# Substitutions in an antibody Fv against methylmalonyl-CoA epimerase

The target was a bacterial methylmalonyl-CoA epimerase.

Target sequence: MTKKINHIGVAVKSLEAAIPFYRDVLGMHFEGTEEVAEQKVRVAFLAVGESRIELLEPTDENSPVAKFLEKNGEGTHHIAYEVDDLEAALTRLKEQGVRLIDETPRLGAHDTKIAFLHPKSSGGVLTELCQGH

The binder was an antibody Fv.

Starting design: VH: QVQLQQSGPRLVRPSQTLSLTCAISGDSITSKYTTWSWIRQSPSRGLEWLGRTSANSLVSNYYAVSVKSRITVNPDTSRNQFTLQLNSVTPEDTALYYCARDYFYLGIRQPFYYWGQGTLVTVSS VL: QSALTQPASVSGSPGQSITISCTGTSSDVGFGDFVSWYQQHPDKAPKVLLYDADLRASGVSSRFSGSKSGNTASLTISGLQAEDQADYHCSSEGKNNIWVFGGGTKLTVL

Structure prediction before any mutation:
């Protein structure tokens, strides 16, 4: 089913405050930032092995990330796992009674397929499955 | 600034195919995290979402159950536009038709921020 | 696909607060916070007010607020103004990846 962790999203109050720990103290490769204006989020990408850390900073109080921070504080927002066949994975999970946010794939970044599981399926952690190239 | 410009006939006869086009400027139909939808509005049913495309062969289009057997949404990436085709129309398909863009990121479904100007389509003989 | 239930009309006086309800099922409104609210003036396309149940779209006044409990979402408009007279629509995307709209509510400002 799952073959590796693609990335871990971490909600933070400030990219400027958070990036130095990952880049300089832990030695991860900083790949830059991106703003996702539609969701009022800035994202920092830090590569580590086959995976990435994605730091998520809200750009204003009406960001979904700001809502997350108010409720939970800084910390893990979501974990994305790679699978070989997303549609087959979703079919099996649905048959097993797993709560799915997405019963069919959505288009993700860089021509990937993605789907989210409901946080209750994993004890409260938003889970993403992705199928890349 | 994203703009959606609609075109197509305003009168269609029963049993024919309704065909509308939505041209996109200020954005690409292949922009990441976006989907492109058709929504219609009538006095009797209000707003009704019909279907969407991600303009990508990796992900299937998705359609409302009420029209699933009759609808096709066709992306055209070379022209940066998408079309609605609704087969076998009846007078109940008379409505104001909109194209719209939505957006999905971090498990959060964004609303339709960008709408076309609307096309009133009348189905009658 | 079932439409979400909204009252057909509501009314209020300038300066008052009003609340518009939007009731669905555990498969849409009750599934998550995937609820949006739109304002529509005559002959115009809908304009986003709220998303994710209670987050305001850019440029939307704090007079507009949202909440959700169980299968019911609510839009509250405080300090009612004449220009708030419009149609209001709720929508949800449930676990089936299908957008569902409410029937719409006509708000009259008296």
């Amino acid at each position: 089913m799952t073959k590796k962790i693609n990335h871990i999203g971490v909600a933070v109050k400030s990219l400027e405050a958070a990036i130095p720990f990952y880049r300089d103290v832990l030695g991860m490769h900083f790949e830059g930032t991106e703003e996702v204006a539609e969701q009022k989020v800035r994202v920092a990408f830090l590569a580590v092995g086959e995976s990435r850390i994605e730091l998520l900073e809200p750009t204003d109080e009406n960001s979904p990330v700001a809502k997350f921070l108010e409720k939970n504080g800084e910390g893990t927002h979501h974990i994305a796992y790679e699978v070989d066949d997303l549609e087959a994975a979703l079919t099996r999970l649905k048959e097993q009674g797993v709560r799915l946010i997405d019963e069919t794939p959505r288009l993700g970044a860089h021509d990937t397929k993605i789907a989210f599981l409901h946080p209750k399926s994993s004890g409260g952690v938003l889970t993403e499955l992705c199928q890349g190239h | 600034q994203v703009q959606l410009q609609q075109s197509g006939p305003r009168l269609v006869r029963p049993s024919q195919t309704l065909s509308l086009t939505c041209a996109i400027s200020g954005d690409s139909i292949t922009s990441k995290y976006t989907t492109w939808s058709w929504i219609r509005q009538s006095p009797s049913r209000g707003l009704e979402w019909l279907g969407r495309t991600s303009a990508n062969s990796l992900v299937s289009n998705y359609y409302a159950v009420s029209v699933k057997s009759r609808i096709t949404v066709n992306p055209d990436t070379s022209r940066n536009q998408f079309t609605l085709q609704l087969n076998s129309v009846t007078p109940e398909d008379t409505a104001l038709y909109y194209c719209a863009r939505d957006y999905f990121y971090l498990g959060i479904r964004q609303p339709f921020y960008y709408w076309g100007q609307g096309t009133l389509v009348t189905v009658s003989s | 696909q079932s439409a979400l239930t909204q009252p057909a009309s509501v009314s209020g006086s300038p300066g008052q607060s009003i609340t518009i309800s939007c009731t669905g099922t555990s498969s849409d409104v009750g599934f998550g916070d995937f609820v949006s609210w739109y304002q529509q003036h005559p002959d115009k396309a809908p304009k986003v007010l709220l998303y994710d149940a209670d987050l305001r779209a850019s440029g939307v006044s704090s007079r507009f607020s949202g909440s959700k409990s169980g299968n019911t979402a609510s839009l509250t408009i405080s300090g009612l103004q004449a220009e708030d007279q419009a149609d209001y629509h709720c929508s949800s995307e449930g676990k089936n990846n299908i957008w569902v709209f409410g029937g719409g509510t006509k708000l009259t400002v008296l």

The site combined an acidic stretch (E34, E38) around V36 and Q39, a helix bearing P64 and K67, and strands and loops carrying I101, D102, R106, L107 and F116. Numbering is sequential along each chain, not an antibody scheme. Binder residues are marked VH or VL, and unmarked residues belong to the target.

All structures and binding effects were modelled in silico rather than measured. Each variant was compared with its parent, the best design so far.

## Variant 1: VH R101K and VH Y105Q

The variant with VH R101K and VH Y105Q was predicted to bind far less tightly than the parent. In the parent's CDR-H3, VH R101 formed a salt bridge with E38, while VH Y105 lay against V36 and Q39, with a backbone hydrogen bond to Q39. The variant could not be placed reliably on the target, leaving no new contacts to interpret. It was discarded.

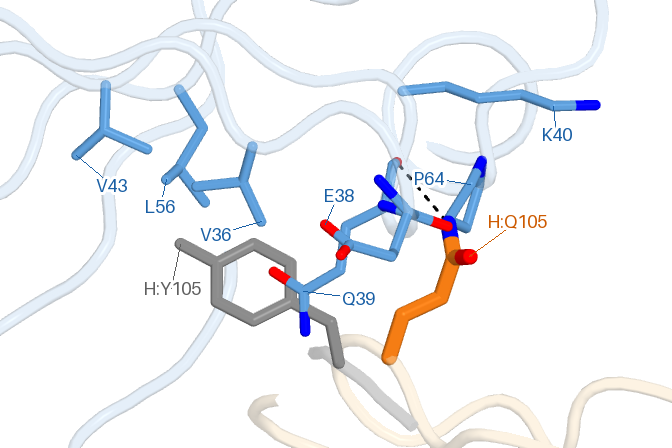
VH Y105Q, with the old side chain in gray and the new in orange, among target residues in blue including V36, E38 and Q39. Only one of the repeated predictions is pictured each time, with dashes for its possible hydrogen bonds; some don't hold up in repeat predictions, and the text doesn't count them.

## Variant 2: VH R101K and VL R56L

Pairing VH R101K with VL R56L gave essentially no change in predicted affinity. Lysine preserved the E38 salt bridge, which suggested that VH Y105Q had caused the previous loss. In CDR-L2, leucine gave up arginine's salt bridge with E61 but retained the backbone hydrogen bonds to K40 and N62, so that bridge appeared dispensable. The parent was kept.

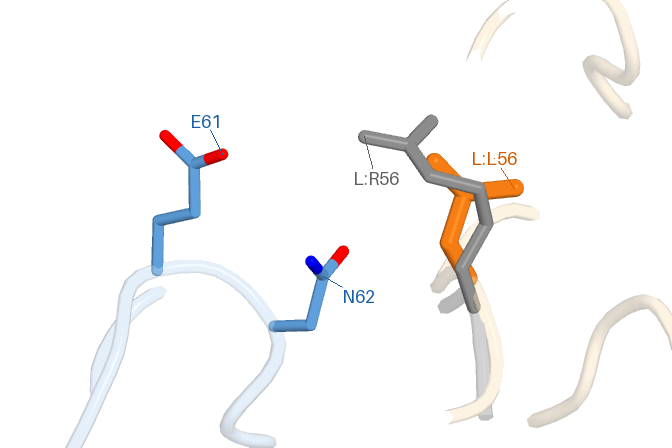
VL R56L beside target E61 and N62.

## Variant 3: VH K32R and VH Y103F

For modelled binding, VH K32R with VH Y103F was highly beneficial. In CDR-H1, arginine maintained lysine's salt bridge with E34 but lost its contact with A109. In CDR-H3, phenylalanine stayed against V36 and E38, while both it and VH Q110 lost their packing against Q39.

Arginine can engage a carboxylate through two nitrogens, and phenylalanine has no hydroxyl to desolvate. Either might have helped, though the contacts did not explain so large a gain. This variant became the parent.

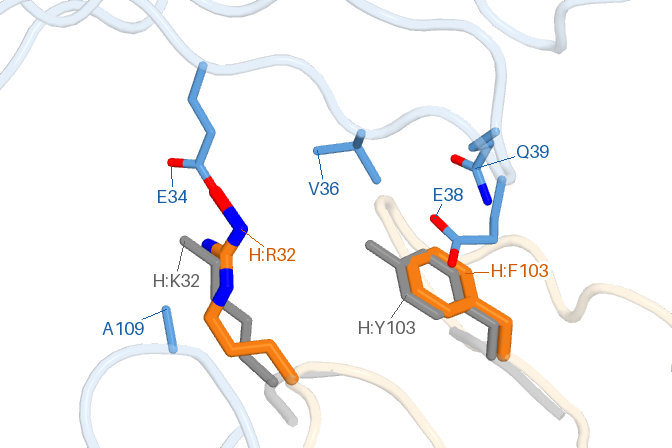
VH K32R and VH Y103F with target E34, V36, E38, Q39 and A109.

## Variant 4: VH I108V and VL N96G

VH I108V with VL N96G probably made little difference to predicted binding. The shorter valine still reached P64 but lost isoleucine's packing and backbone hydrogen bond with Q39. In CDR-L3, glycine formed a backbone hydrogen bond to E103, which asparagine had only grazed, and neighbouring VL N97 gained bonds to the backbones of I101 and E103. Gains and losses may have cancelled, and the pair was not adopted.

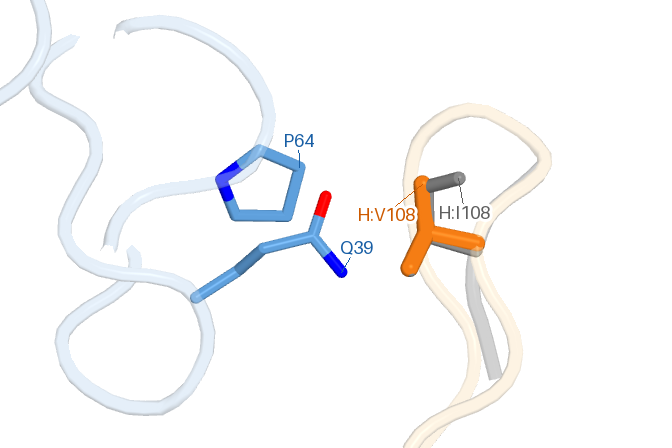
VH I108V near target Q39 and P64.

## Variant 5: VH Y105F and VH G107A

Edited with VH Y105F and VH G107A, the Fv was expected to bind less strongly. Phenylalanine preserved tyrosine's contacts with V36 and Q39 and added V41. Alanine rested against F116 and L126, where glycine had only brushed I101 and F116. These added contacts did not explain the decline, which might have reflected the missing hydroxyl or a less flexible CDR-H3. The parent stood.

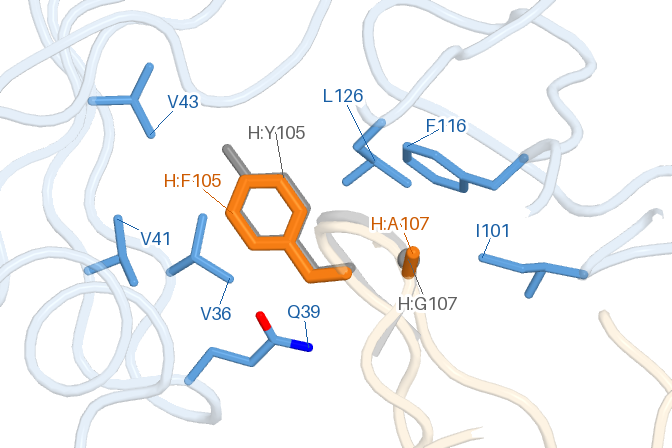
VH Y105F and VH G107A with target V36, Q39, V41, F116 and L126.

## Variant 6: VH R32E and VH F103I

Carrying VH R32E and VH F103I, the Fv was predicted to be a weaker binder than the parent. Glutamate touched A109 and bonded to the H110 backbone, but it replaced the E34 salt bridge with a pairing of like charges. Isoleucine kept the ring's contact with E38 and lost V36. Repulsion and poorer hydrophobic cover were both plausible costs, and the variant was dropped.

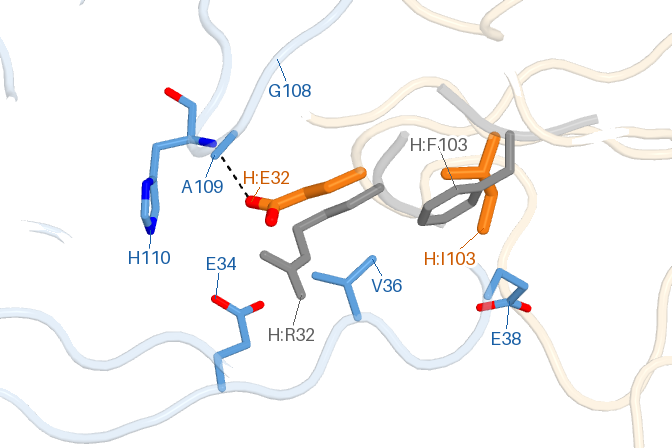
VH R32E and VH F103I with target E34, V36, E38, A109 and H110.

## Variant 7: VH Y105L and VH Q110I

The modelled complex with VH Y105L and VH Q110I was far less tight than the parent's. Tyrosine had engaged V36 and Q39, whereas glutamine had only skimmed E38, Q39 and P64. No dependable binding geometry emerged. The resemblance to variant 1 pointed to the lost tyrosine without isolating it, and neither substitution was kept.

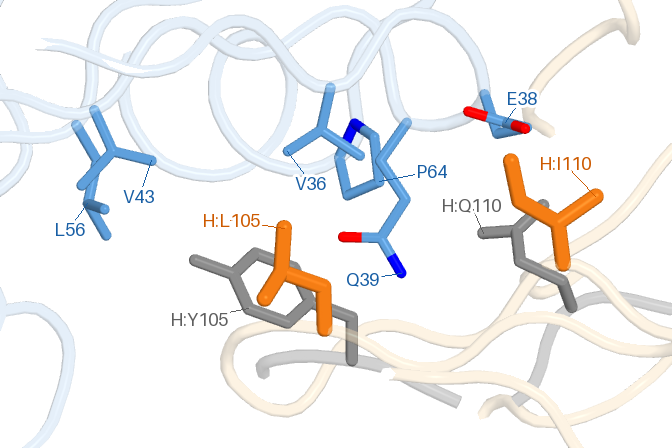
VH Y105L and VH Q110I near target V36, E38, Q39 and P64.

## Variant 8: VH F104Y and VH P111M

VH F104Y with VH P111M gave a gain in predicted affinity. The ring remained against R106 and F116 and now also packed against and hydrogen-bonded to target D102, whose carboxylate suits a tyrosine hydroxyl. Methionine, like proline before it, made no lasting target contact, though it could have altered the loop's shape.

Elsewhere, VH Y33 reached V36 and VH F103 reached Q39, while VH L106 left L56 and VL F31 left I101. Both substitutions were carried forward, with their separate contributions unresolved.

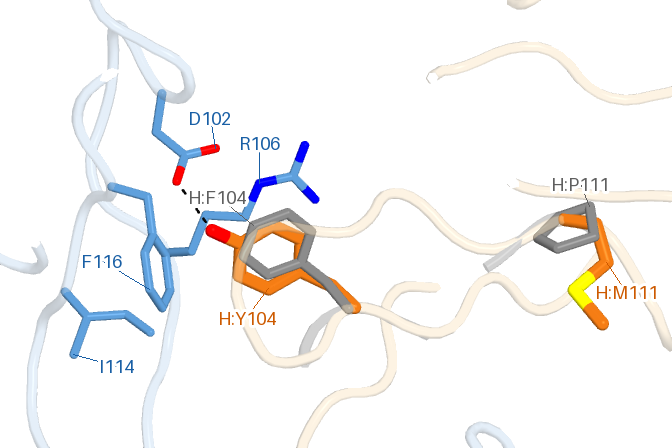
VH F104Y and VH P111M with target D102, R106, I114 and F116.

## Variant 9: VH G107V and VL K95T

VH G107V with VL K95T was detrimental to computed binding. Valine pressed against I101, F116 and L126, a hydrophobic patch that glycine had hardly engaged, but VH Y104 lost its packing against target D102. In CDR-L3, threonine made only glancing contact, as lysine had. The branched valine may have displaced the nearby tyrosine. The parent was retained.

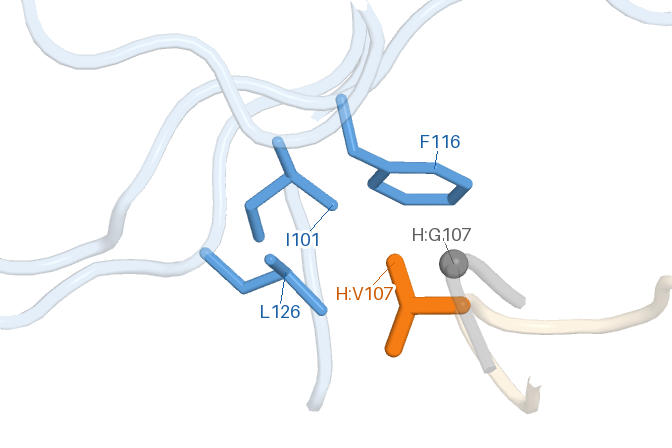
VH G107V beside target I101, F116 and L126.

## Variant 10: VH N56S and VH Y105L

VH N56S with VH Y105L was predicted to impair binding severely. In CDR-H2, serine touched L107 just as asparagine had. Leucine still met V36 and Q39 but lacked tyrosine's backbone hydrogen bond to Q39. The ring may therefore help to position the backbone in a way that an aliphatic chain cannot. The variant was set aside.

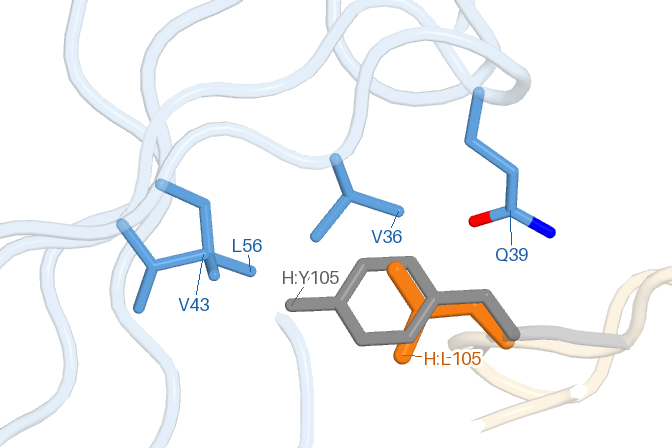
VH Y105L with target V36, Q39, V43 and L56.

## Variant 11: VH Y104F and VH Y105I

With VH Y104F and VH Y105I, the Fv was expected to bind much less strongly. Phenylalanine kept R106 and F116 and added I114, but lost its hold on target D102. Isoleucine, like leucine, contacted V36 and Q39 without the backbone bond. Hydrophobic contact apparently could not replace these polar interactions, and both tyrosines stayed.

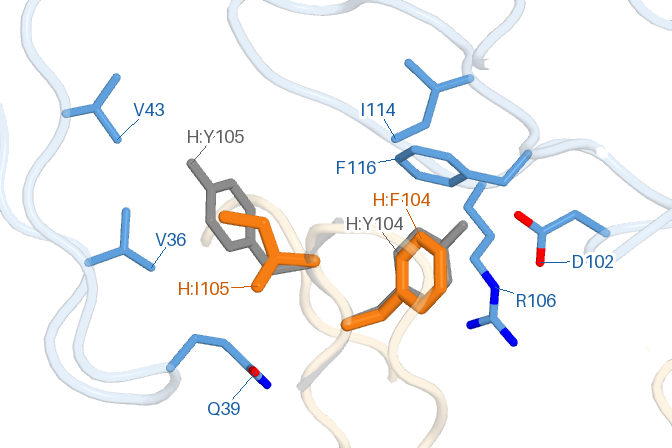
VH Y104F and VH Y105I with target V36, Q39, D102, R106, I114 and F116.

## Variant 12: VH D102T and VL R56Y

Carrying VH D102T and VL R56Y, the Fv was a far weaker binder in the model. Tyrosine retained the backbone bond to K40 and leaned on N62, but lost arginine's backbone bond to N62 and salt bridge with E61. Neither residue at VH position 102 contacted the target consistently.

Variant 2 had tolerated losing the E61 bridge, so the bulky ring or a structural role for VH D102 within CDR-H3 seemed likelier causes. The parent was unchanged.

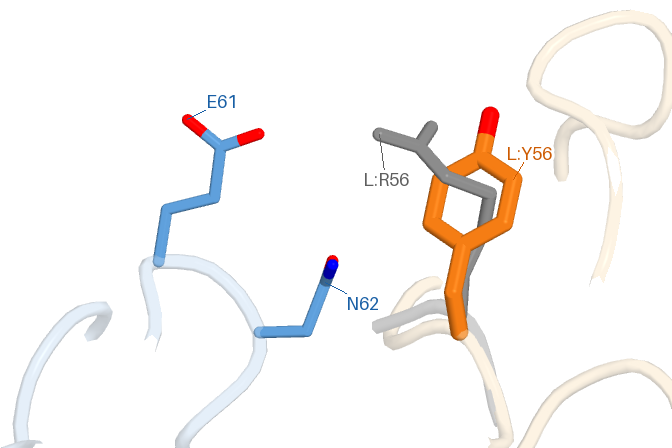
VL R56Y beside target E61 and N62.

## Variant 13: VH G107Q and VL D54E

The variant with VH G107Q and VL D54E was predicted to bind about as tightly as the parent. Unlike glycine, glutamine lay firmly against I101, F116 and L126. VH Y104 lost its contacts with target D102 and F116 and bonded to the L107 backbone instead. In CDR-L2, glutamate preserved the K67 salt bridge and added packing there. These exchanges may have balanced, and the parent was kept.

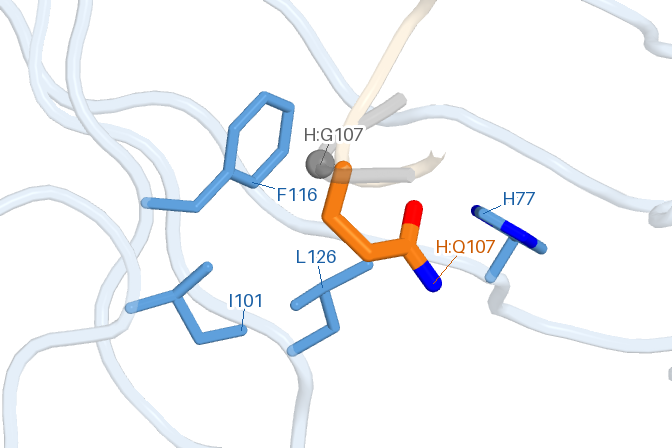
VH G107Q among target H77, I101, F116 and L126.

## Variant 14: VH F112G and VL N96G

VH F112G with VL N96G was predicted to improve binding. VL G96 again turned a marginal contact with E103 into a backbone hydrogen bond. VH position 112 had no persistent target contact before or after, although VH Q110 gained a bond to the E38 backbone. Hydrogen bonds around N62 were rearranged, and VL E93 approached the like-charged target D102.

Since VL N96G had brought no net gain alongside VH I108V, the partner substitution seemed to matter. Removing the ring may have let CDR-H3 settle differently. Both substitutions were adopted.

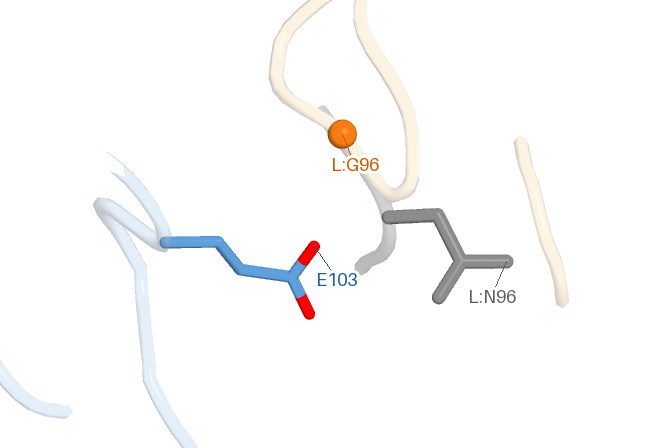
VL N96G beside target E103.

## The resulting design

Variant 14 was the best overall, with predicted binding far stronger than at the start. It carried K32R, Y103F, F104Y, P111M and F112G in VH, and N96G in VL.

Final design: VH: QVQLQQSGPRLVRPSQTLSLTCAISGDSITSRYTTWSWIRQSPSRGLEWLGRTSANSLVSNYYAVSVKSRITVNPDTSRNQFTLQLNSVTPEDTALYYCARDFYYLGIRQMGYYWGQGTLVTVSS VL: QSALTQPASVSGSPGQSITISCTGTSSDVGFGDFVSWYQQHPDKAPKVLLYDADLRASGVSSRFSGSKSGNTASLTISGLQAEDQADYHCSSEGKGNIWVFGGGTKLTVL

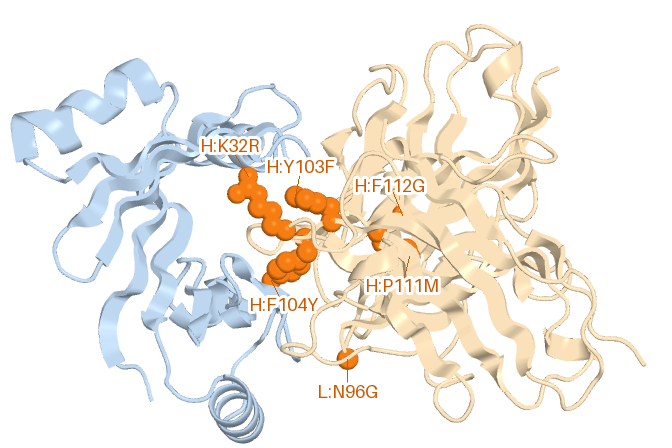
The final complex, with the target in pale blue, the binder in pale orange and side chains that differ from the start as orange spheres.

## What the predictions favor

The predictions favor an aromatic core in CDR-H3: VH F103 against V36 and E38, VH Y104 spanning target D102, R106 and F116, and VH Y105 against V36 and Q39. Around it they favor complementary charges, with VH R32 facing E34, arginine or lysine at VH 101 facing E38, and an acidic residue at VL 54 facing K67. Glycine at VL 96 suited backbone bonding to E103. VH L58 and VH V59 against L107, and VH R109 paired with target D102, also supported the interface but were never varied.

Because substitutions came in pairs, these preferences are inferences. The clearest change to avoid is replacing VH Y105, since every variant that did so lost predicted affinity, most heavily when the ring was removed. The predictions also argue against negative charge near E34, and for care with loop residues outside the interface, such as VH D102. Enlarging VH G107 added contacts, yet no variant that did so improved predicted binding.